# Mutating a Minibinder Against a HicB-like Antitoxin

The starting design is a helical, 73-residue minibinder set against a bacterial HicB-like antitoxin domain-containing protein.

Starting design: SLREKFAKLAQKALGEPEEFREILDKIKKFKTAEEAYNYVKEQKEKGKYGDRQIRVESLLNALEAFKNKEKKQ

Target: MATKSYTAIVEREGSGYVALCPELDVASQGDTVESATANLKEAVELFLECADPAEVERRLHTEVFVTRFEAANG

The two are predicted to dock like this:
Amino acid sequence: MATKSYTAIVEREGSGYVALCPELDVASQGDTVESATANLKEAVELFLECADPAEVERRLHTEVFVTRFEAANG
Amino acid sequence: SLREKFAKLAQKALGEPEEFREILDKIKKFKTAEEAYNYVKEQKEKGKYGDRQIRVESLLNALEAFKNKEKKQ
């Protein structure tokens, strides 16, 4: 069965982590990067299961790219 | 059930820090996503979560989508 890939952006928050799925604006948390990501997967799956399909389509954008760039420290 | 699922999503999104305990306990008791949405919207407007506000916003957005599905059914 085919599945879709989603982006997890994970950042440190205090002694734990927060994870964000930018395609759907779903967030989660966890004590480790791995647990925050696993919780995000479950939250995304619950969101997709329970949300109005029109809301999913409105929120779900086609592609998310994460890149890096350099900027001057002012 | 939908109640069980939005309560589970809330737990995964917010975690279990003390400032979210009351929210999670209340969400488990609501029967509809609209009730949960209205409650979390009120809690967000109180603005007590500091840097954790993004989790509350994410939960509110998910509940909005759930209540809109409820309305169509």

The binder's first and fourth helices cover a hydrophobic patch around target Leu46, Phe47 and Cys50. The fourth also reaches polar target residues, including Glu13, Asp25, Asp52 and Arg59. All structures and binding effects here are computed predictions, not laboratory measurements.

Each design is made from, and compared with, the best one so far, called the baseline. Mutations are always in the binder.

## 1. Lys12Leu

Q: Binder Lys12, in the first helix, hydrogen-bonds to target Asn39 and forms a salt bridge with Glu42. What does leucine do here?

A: Computed binding goes up, and Lys12Leu joins the baseline. Leucine gives up both polar links but keeps the backbone bonds to target Gln29, adds one to Ser28, and rests against Asn39, Glu42 and Ala43. A nonpolar side chain may be easier to bury here than a charge.

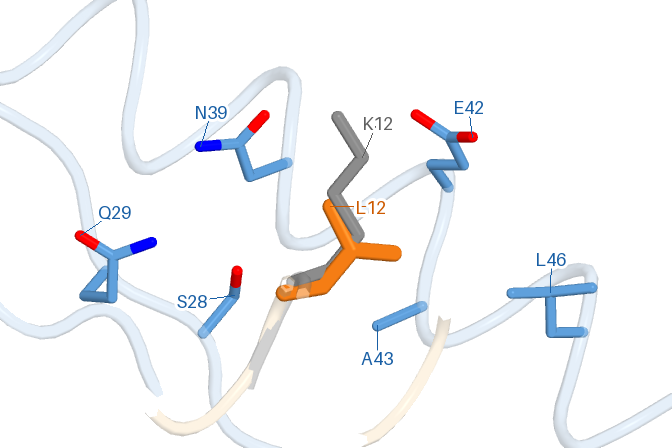
Lys12Leu near target Gln29, Asn39, Glu42 and Ala43, with the old side chain gray, the new one orange and target residues blue. Only one of the repeated predictions is pictured each time, with dashes for its possible hydrogen bonds; the text goes by what most predictions agree on, which may be fewer bonds.

## 2. Ala65Gly

Q: Binder Ala65, in the fourth helix, touches target Phe47, Ala51 and Glu55 and shares a backbone hydrogen bond with Asp52. Does removing its methyl group matter?

A: The prediction is about level, so the baseline stays. Glycine loses the packing, and nearby links to target Glu55 and Arg59 disappear. The backbone bond survives and may be what counts most here.

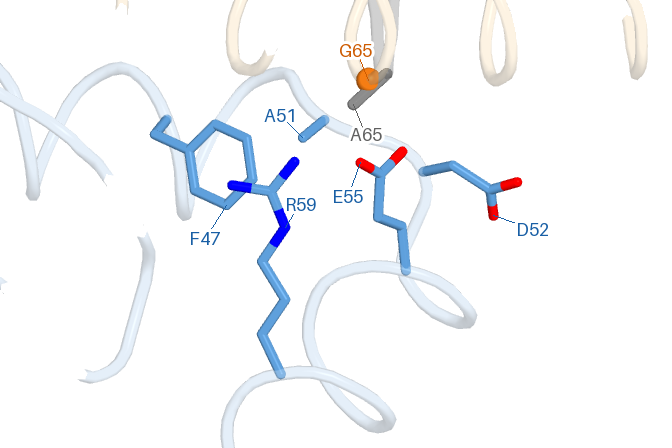
Ala65Gly beside target Phe47, Ala51, Asp52 and Glu55.

## 3. Lys5Ala

Q: Binder Lys5, in the first helix, lies along target Leu46, Glu49 and Cys50, pairing its charge with Glu49. How does alanine compare?

A: Computed binding is essentially unchanged, and Lys5 stays. Alanine reaches only target Cys50, which suggests that the salt bridge adds little, as is common for charge pairs exposed to water.

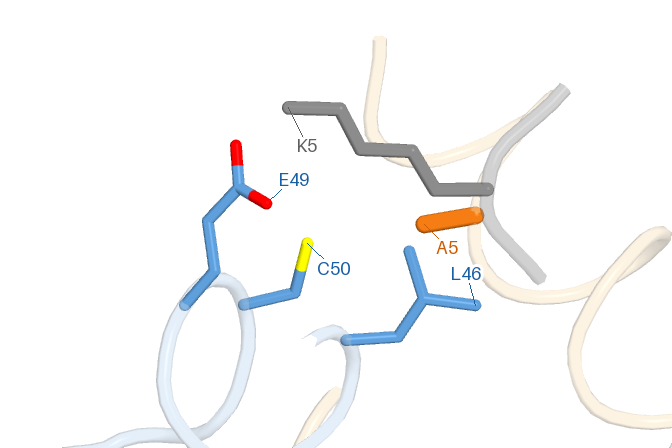
Lys5Ala with target Leu46, Glu49 and Cys50.

## 4. Leu9Val/Phe66Val

Q: Binder Leu9, in the first helix, meets target Ala43, while binder Phe66, in the fourth, covers target Phe47, Cys50 and Ala51. What if both become valine?

A: The pair is disfavored by the calculation. Val9 touches target Leu46 instead, and Val66 retains only target Cys50. Thinner coverage of the hydrophobic patch or valine's weak preference for helices could be responsible, but neither mutation can be singled out.

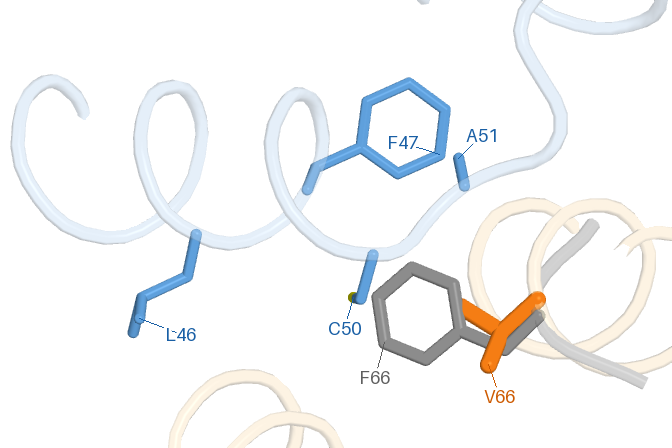
Phe66Val against target Leu46, Phe47, Cys50 and Ala51.

## 5. Lys5His

Q: How does histidine fare in place of binder Lys5, which contacts target Leu46, Glu49 and Cys50?

A: It brings a large predicted loss. Histidine touches only target Cys50, while binder Leu2 leaves that cysteine and binder Leu12 loses its bond to target Ser28. Alanine shed the same lysine contacts harmlessly, so the ring may be disturbing how the helix sits.

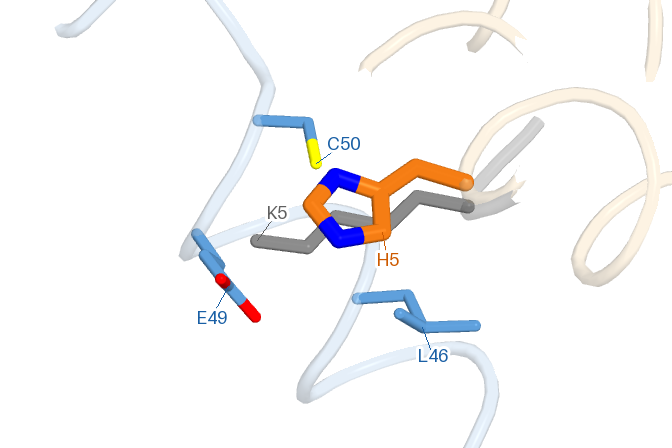
Lys5His with target Leu46, Glu49 and Cys50.

## 6. Asp51Ser/Lys69Phe

Q: Binder Asp51, in a loop, has no lasting target contact, and binder Lys69, in the fourth helix, leans on target Ala51 and Asp52. What follows from serine and phenylalanine at these positions?

A: The design comes out ahead in the prediction, and both mutations are carried forward. Ser51 hydrogen-bonds to target Glu13, which also gains a salt bridge from binder Arg52. Phe69 extends the packing to target Pro53. Removing a negative charge near the glutamate and setting a ring against the proline could each help, though this design cannot separate them.

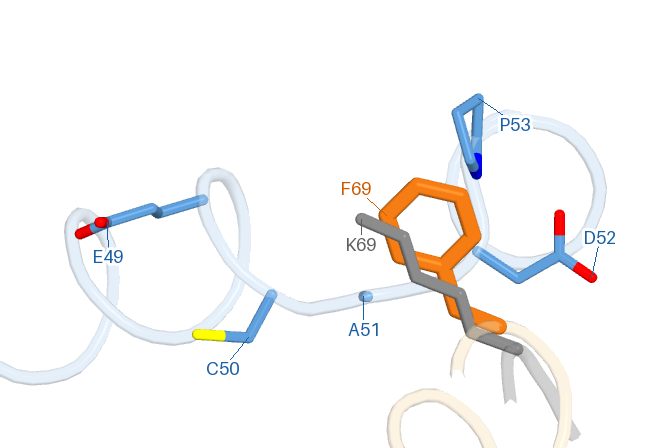
Lys69Phe near target Ala51, Asp52 and Pro53.

## 7. Asn61Ser

Q: Binder Asn61, in the fourth helix, makes a backbone hydrogen bond to target Arg59. What is the effect of the shorter serine?

A: The result is a predicted gain, and Asn61Ser enters the baseline. Serine keeps that bond and adds side-chain hydrogen bonds to target Asp25 and Arg59. Its small hydroxyl seems to fit between these charges, outweighing the loss of binder Glu64's salt bridge to target Arg59.

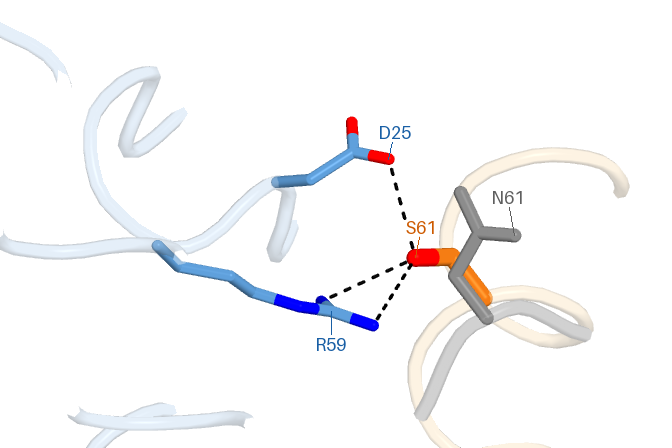
Asn61Ser with target Asp25 and Arg59.

## 8. Leu12His

Q: Binder Leu12 nestles against target Asn39, Glu42 and Ala43. What happens with histidine there?

A: Computed binding goes down sharply. Histidine keeps the same partners and backbone bonds, so the local contacts do not explain the drop, although binder Ser51 loses its bond to target Glu13. Burying a rigid, polar ring may be costly.

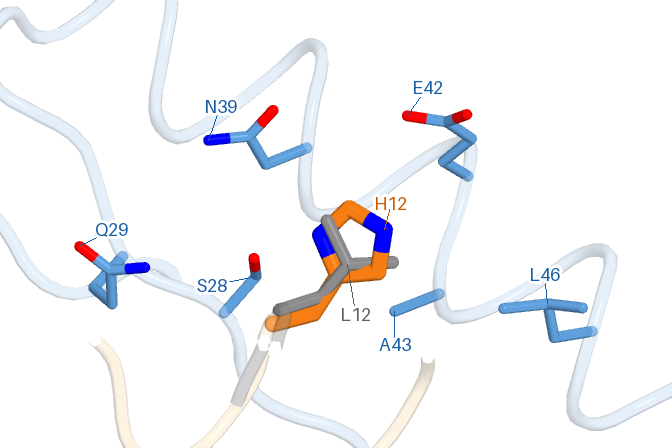
Leu12His among target Gln29, Asn39, Glu42 and Ala43.

## 9. Lys5Asp/Phe69Trp

Q: Binder Lys5 pairs with target Glu49, and binder Phe69 now spans target Cys50 through Pro53. How do aspartate and tryptophan compare?

A: By the model, this design is less likely to bind. Asp5 puts a like charge near target Glu49, and Trp69 misses target Cys50. Repulsion, a poorer ring fit or both could account for the result.

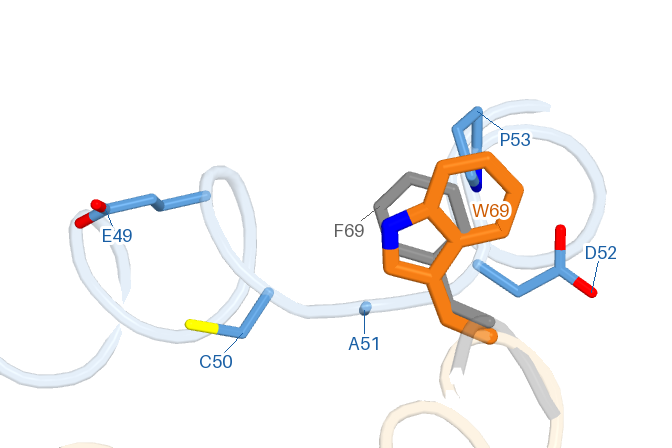
Phe69Trp beside target Cys50, Ala51, Asp52 and Pro53.

## 10. Leu9Ile/Phe69Leu

Q: Binder Leu9 touches target Ala43, and binder Phe69 covers target Cys50 through Pro53. What if they become isoleucine and leucine?

A: The design comes out behind in the prediction. Ile9 adds contact with target Phe47, but Leu69 reaches neither Cys50 nor Pro53 on the target. The missing ring is a plausible cause, though isoleucine may contribute.

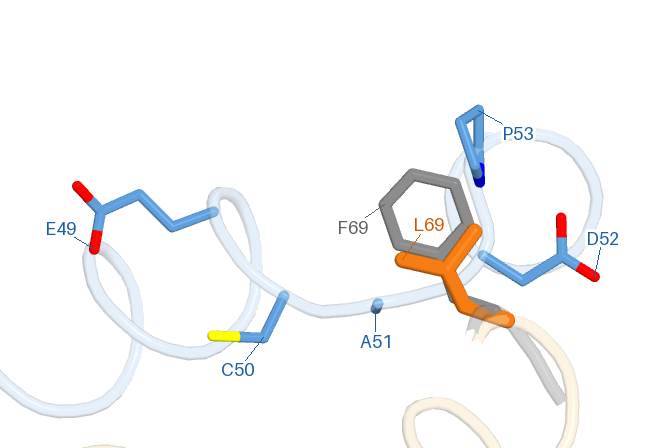
Phe69Leu beside target Cys50, Ala51, Asp52 and Pro53.

## 11. Phe69Lys

Q: Binder Phe69, lying across target Cys50 through Pro53, returns to its original lysine. Where does that leave the design?

A: Computed binding goes down. Lysine hydrogen-bonds to the backbone of target Glu49 but gives up Cys50 and Pro53. This lone reversal shows that phenylalanine contributes in its own right, probably through nonpolar packing on the target loop.

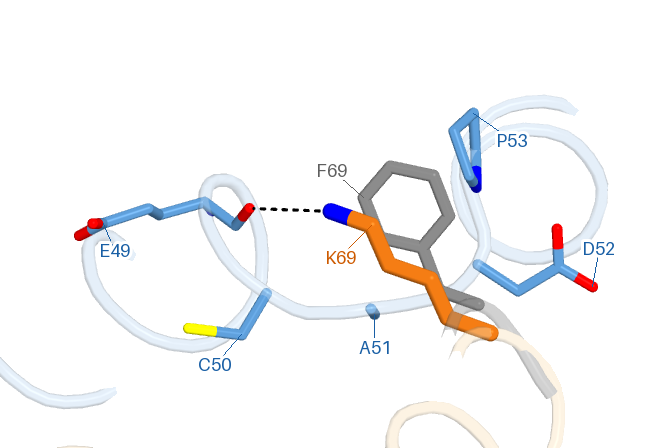
Phe69Lys alongside target Glu49 through Pro53.

## 12. Ala65Met

Q: Binder Ala65 sits against target Phe47, Ala51 and Glu55, with a backbone bond to Asp52. What does the longer methionine bring?

A: It is strongly disfavored by the calculation. Methionine also reaches target Val56 and Arg59, but the backbone bond disappears, as does the link from binder Ser61 to target Asp25. The bulk probably prevents the backbones from approaching closely.

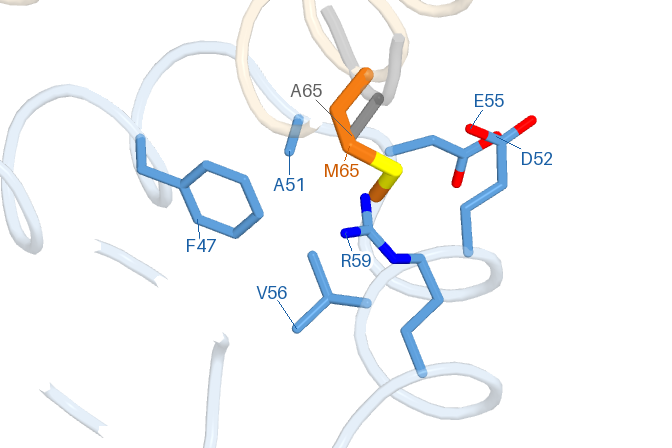
Ala65Met among target Phe47, Asp52, Val56 and Arg59.

## 13. Leu14Phe/Gly15Ile

Q: Binder Leu14 and Gly15, where the first helix turns into a loop, only graze target Gln29. What comes of phenylalanine and isoleucine here?

A: The design is far less likely to bind, by the model. Its placement on the target is too uncertain to assign contacts. Glycine permits turns that isoleucine resists, so the loop may be strained, but either mutation could be responsible.

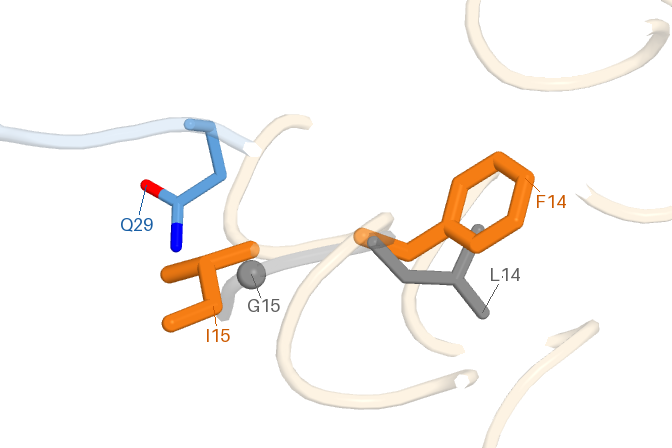
Leu14Phe/Gly15Ile near target Gln29.

## 14. Arg55Tyr

Q: Binder Arg55, in the fourth helix, forms a salt bridge with target Glu13 and rests on Gln29. How does tyrosine fare?

A: The predicted loss is large. Tyrosine trades both contacts for target Val18, and binder Arg52 loses its backbone bond to target Glu13. A neutral, bulky ring seems poorly suited to this acidic spot.

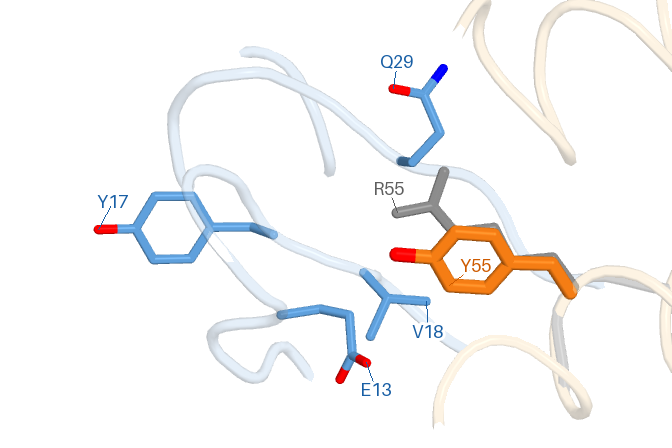
Arg55Tyr with target Glu13, Tyr17, Val18 and Gln29.

## 15. Ser61Asp

Q: Binder Ser61 hydrogen-bonds to both Asp25 and Arg59 on the target. What does a negative charge do here?

A: Aspartate comes out behind in the prediction. It loses those bonds and only brushes target Arg59. Repulsion from target Asp25 may cancel any attraction to the arginine.

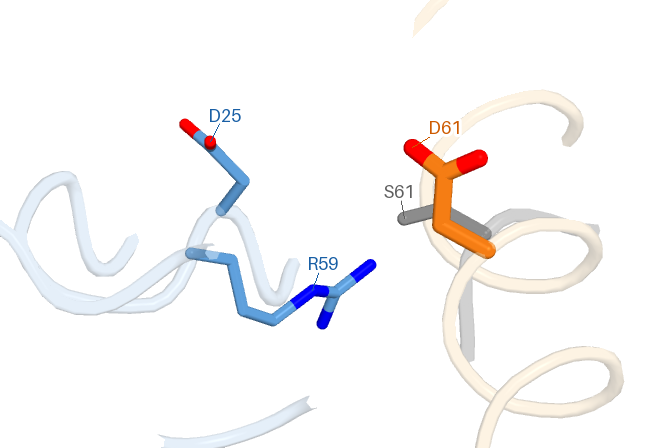
Ser61Asp with target Asp25 and Arg59.

## 16. Ser51Ala/Arg55Gly

Q: Binder Ser51 and Arg55 both engage target Glu13. What happens when they become alanine and glycine?

A: The calculation disfavors the pair. Ala51 scarcely reaches target Glu13, Gly55 has no lasting partner, and binder Arg52 also lets go of the glutamate. Losing this polar network is a likely cause, and glycine may loosen the helix, but each mutation's share is unknown.

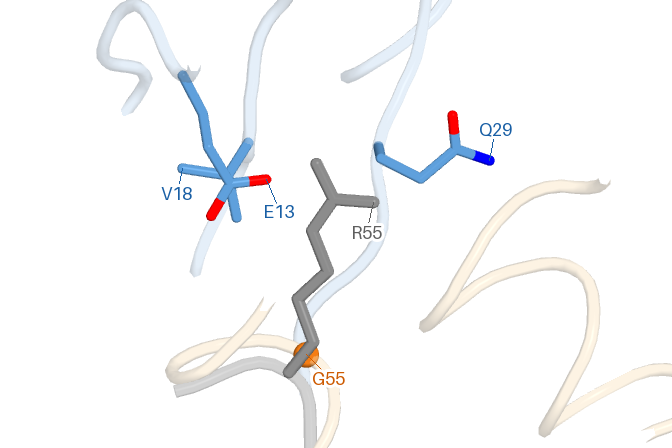
Arg55Gly near target Glu13, Val18 and Gln29.

## 17. Ala65Leu

Q: How does leucine compare with binder Ala65, which touches target Phe47, Ala51 and Glu55 and bonds to the Asp52 backbone?

A: Computed binding goes down steeply. Leucine adds contact with target Arg59, but the backbone bond is lost, and binder Ser61 separates from target Asp25. As with methionine, the site appears too tight.

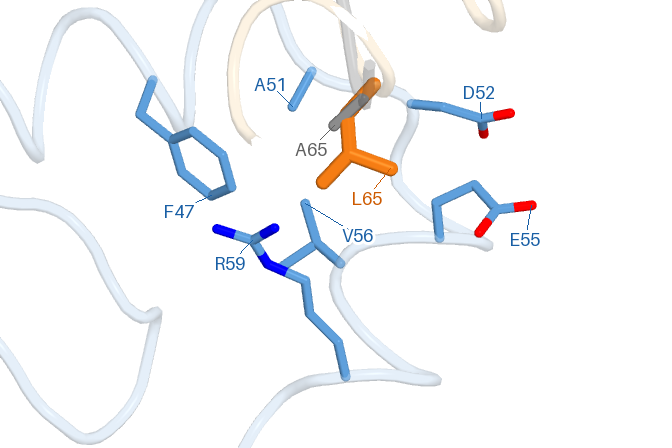
Ala65Leu among target Phe47, Asp52, Glu55 and Arg59.

## 18. Ile54Val

Q: Binder Ile54, in the fourth helix, touches target Leu20. What does trimming it to valine do?

A: Predicted binding holds about steady, and the baseline is retained. Valine makes no consistent target contact, suggesting that this bit of packing contributes little.

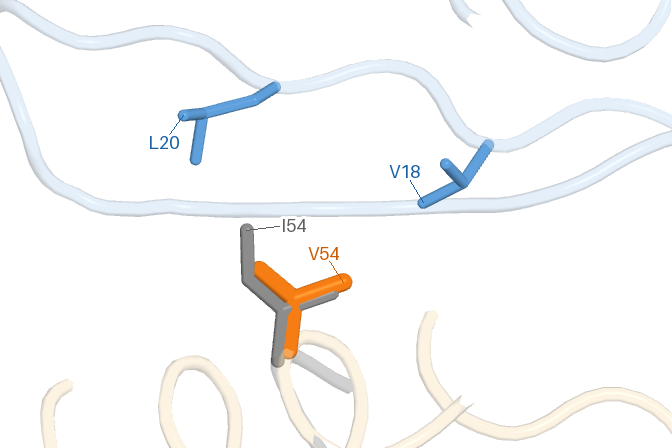
Ile54Val beside target Val18 and Leu20.

## The final design and what this target wants

The best design overall is design 7, carrying Lys12Leu/Asp51Ser/Asn61Ser/Lys69Phe. It comes out far ahead of the starting design in the prediction, with a confidently modelled interface.

Final design: SLREKFAKLAQLALGEPEEFREILDKIKKFKTAEEAYNYVKEQKEKGKYGSRQIRVESLLSALEAFKNFEKKQ

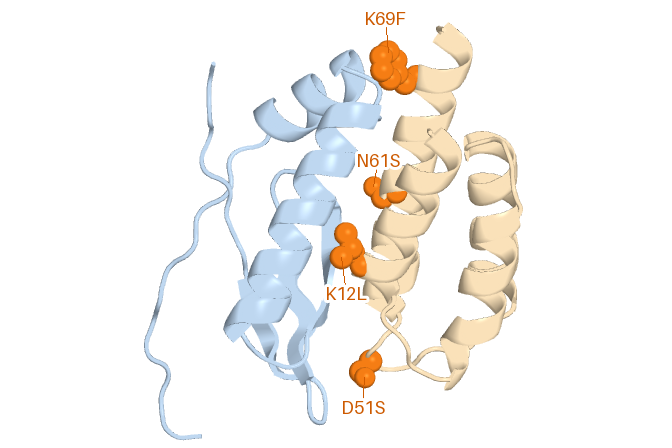
The final complex, with the target pale blue, the binder pale orange and the side chains that differ from the start as orange spheres.

The predictions favor nonpolar side chains matched to their sites: leucine at binder position 12, against target Asn39, Glu42 and Ala43, and phenylalanine at binder position 69, across target Cys50 through Pro53. Binder Leu9 and Phe66 also look worth keeping, although they were changed only in double mutants.

Along the binder's fourth helix, the calculation prefers small residues at two places. Position 65 accepts alanine or glycine, which preserve the backbone bond to target Asp52. Position 61 does best with serine, linking target Asp25 and Arg59. Near target Glu13, the favored arrangement is binder Arg55 accompanied by Ser51, whose separate contribution is untested.

Binder Lys5 and Ile54 can be shortened to alanine and valine with little predicted effect. The substitutions to avoid in the binder, by the model, are bulky residues at 65, histidine at 5 or 12, tyrosine at 55, aspartate at 61, and enlarging 14 and 15 together.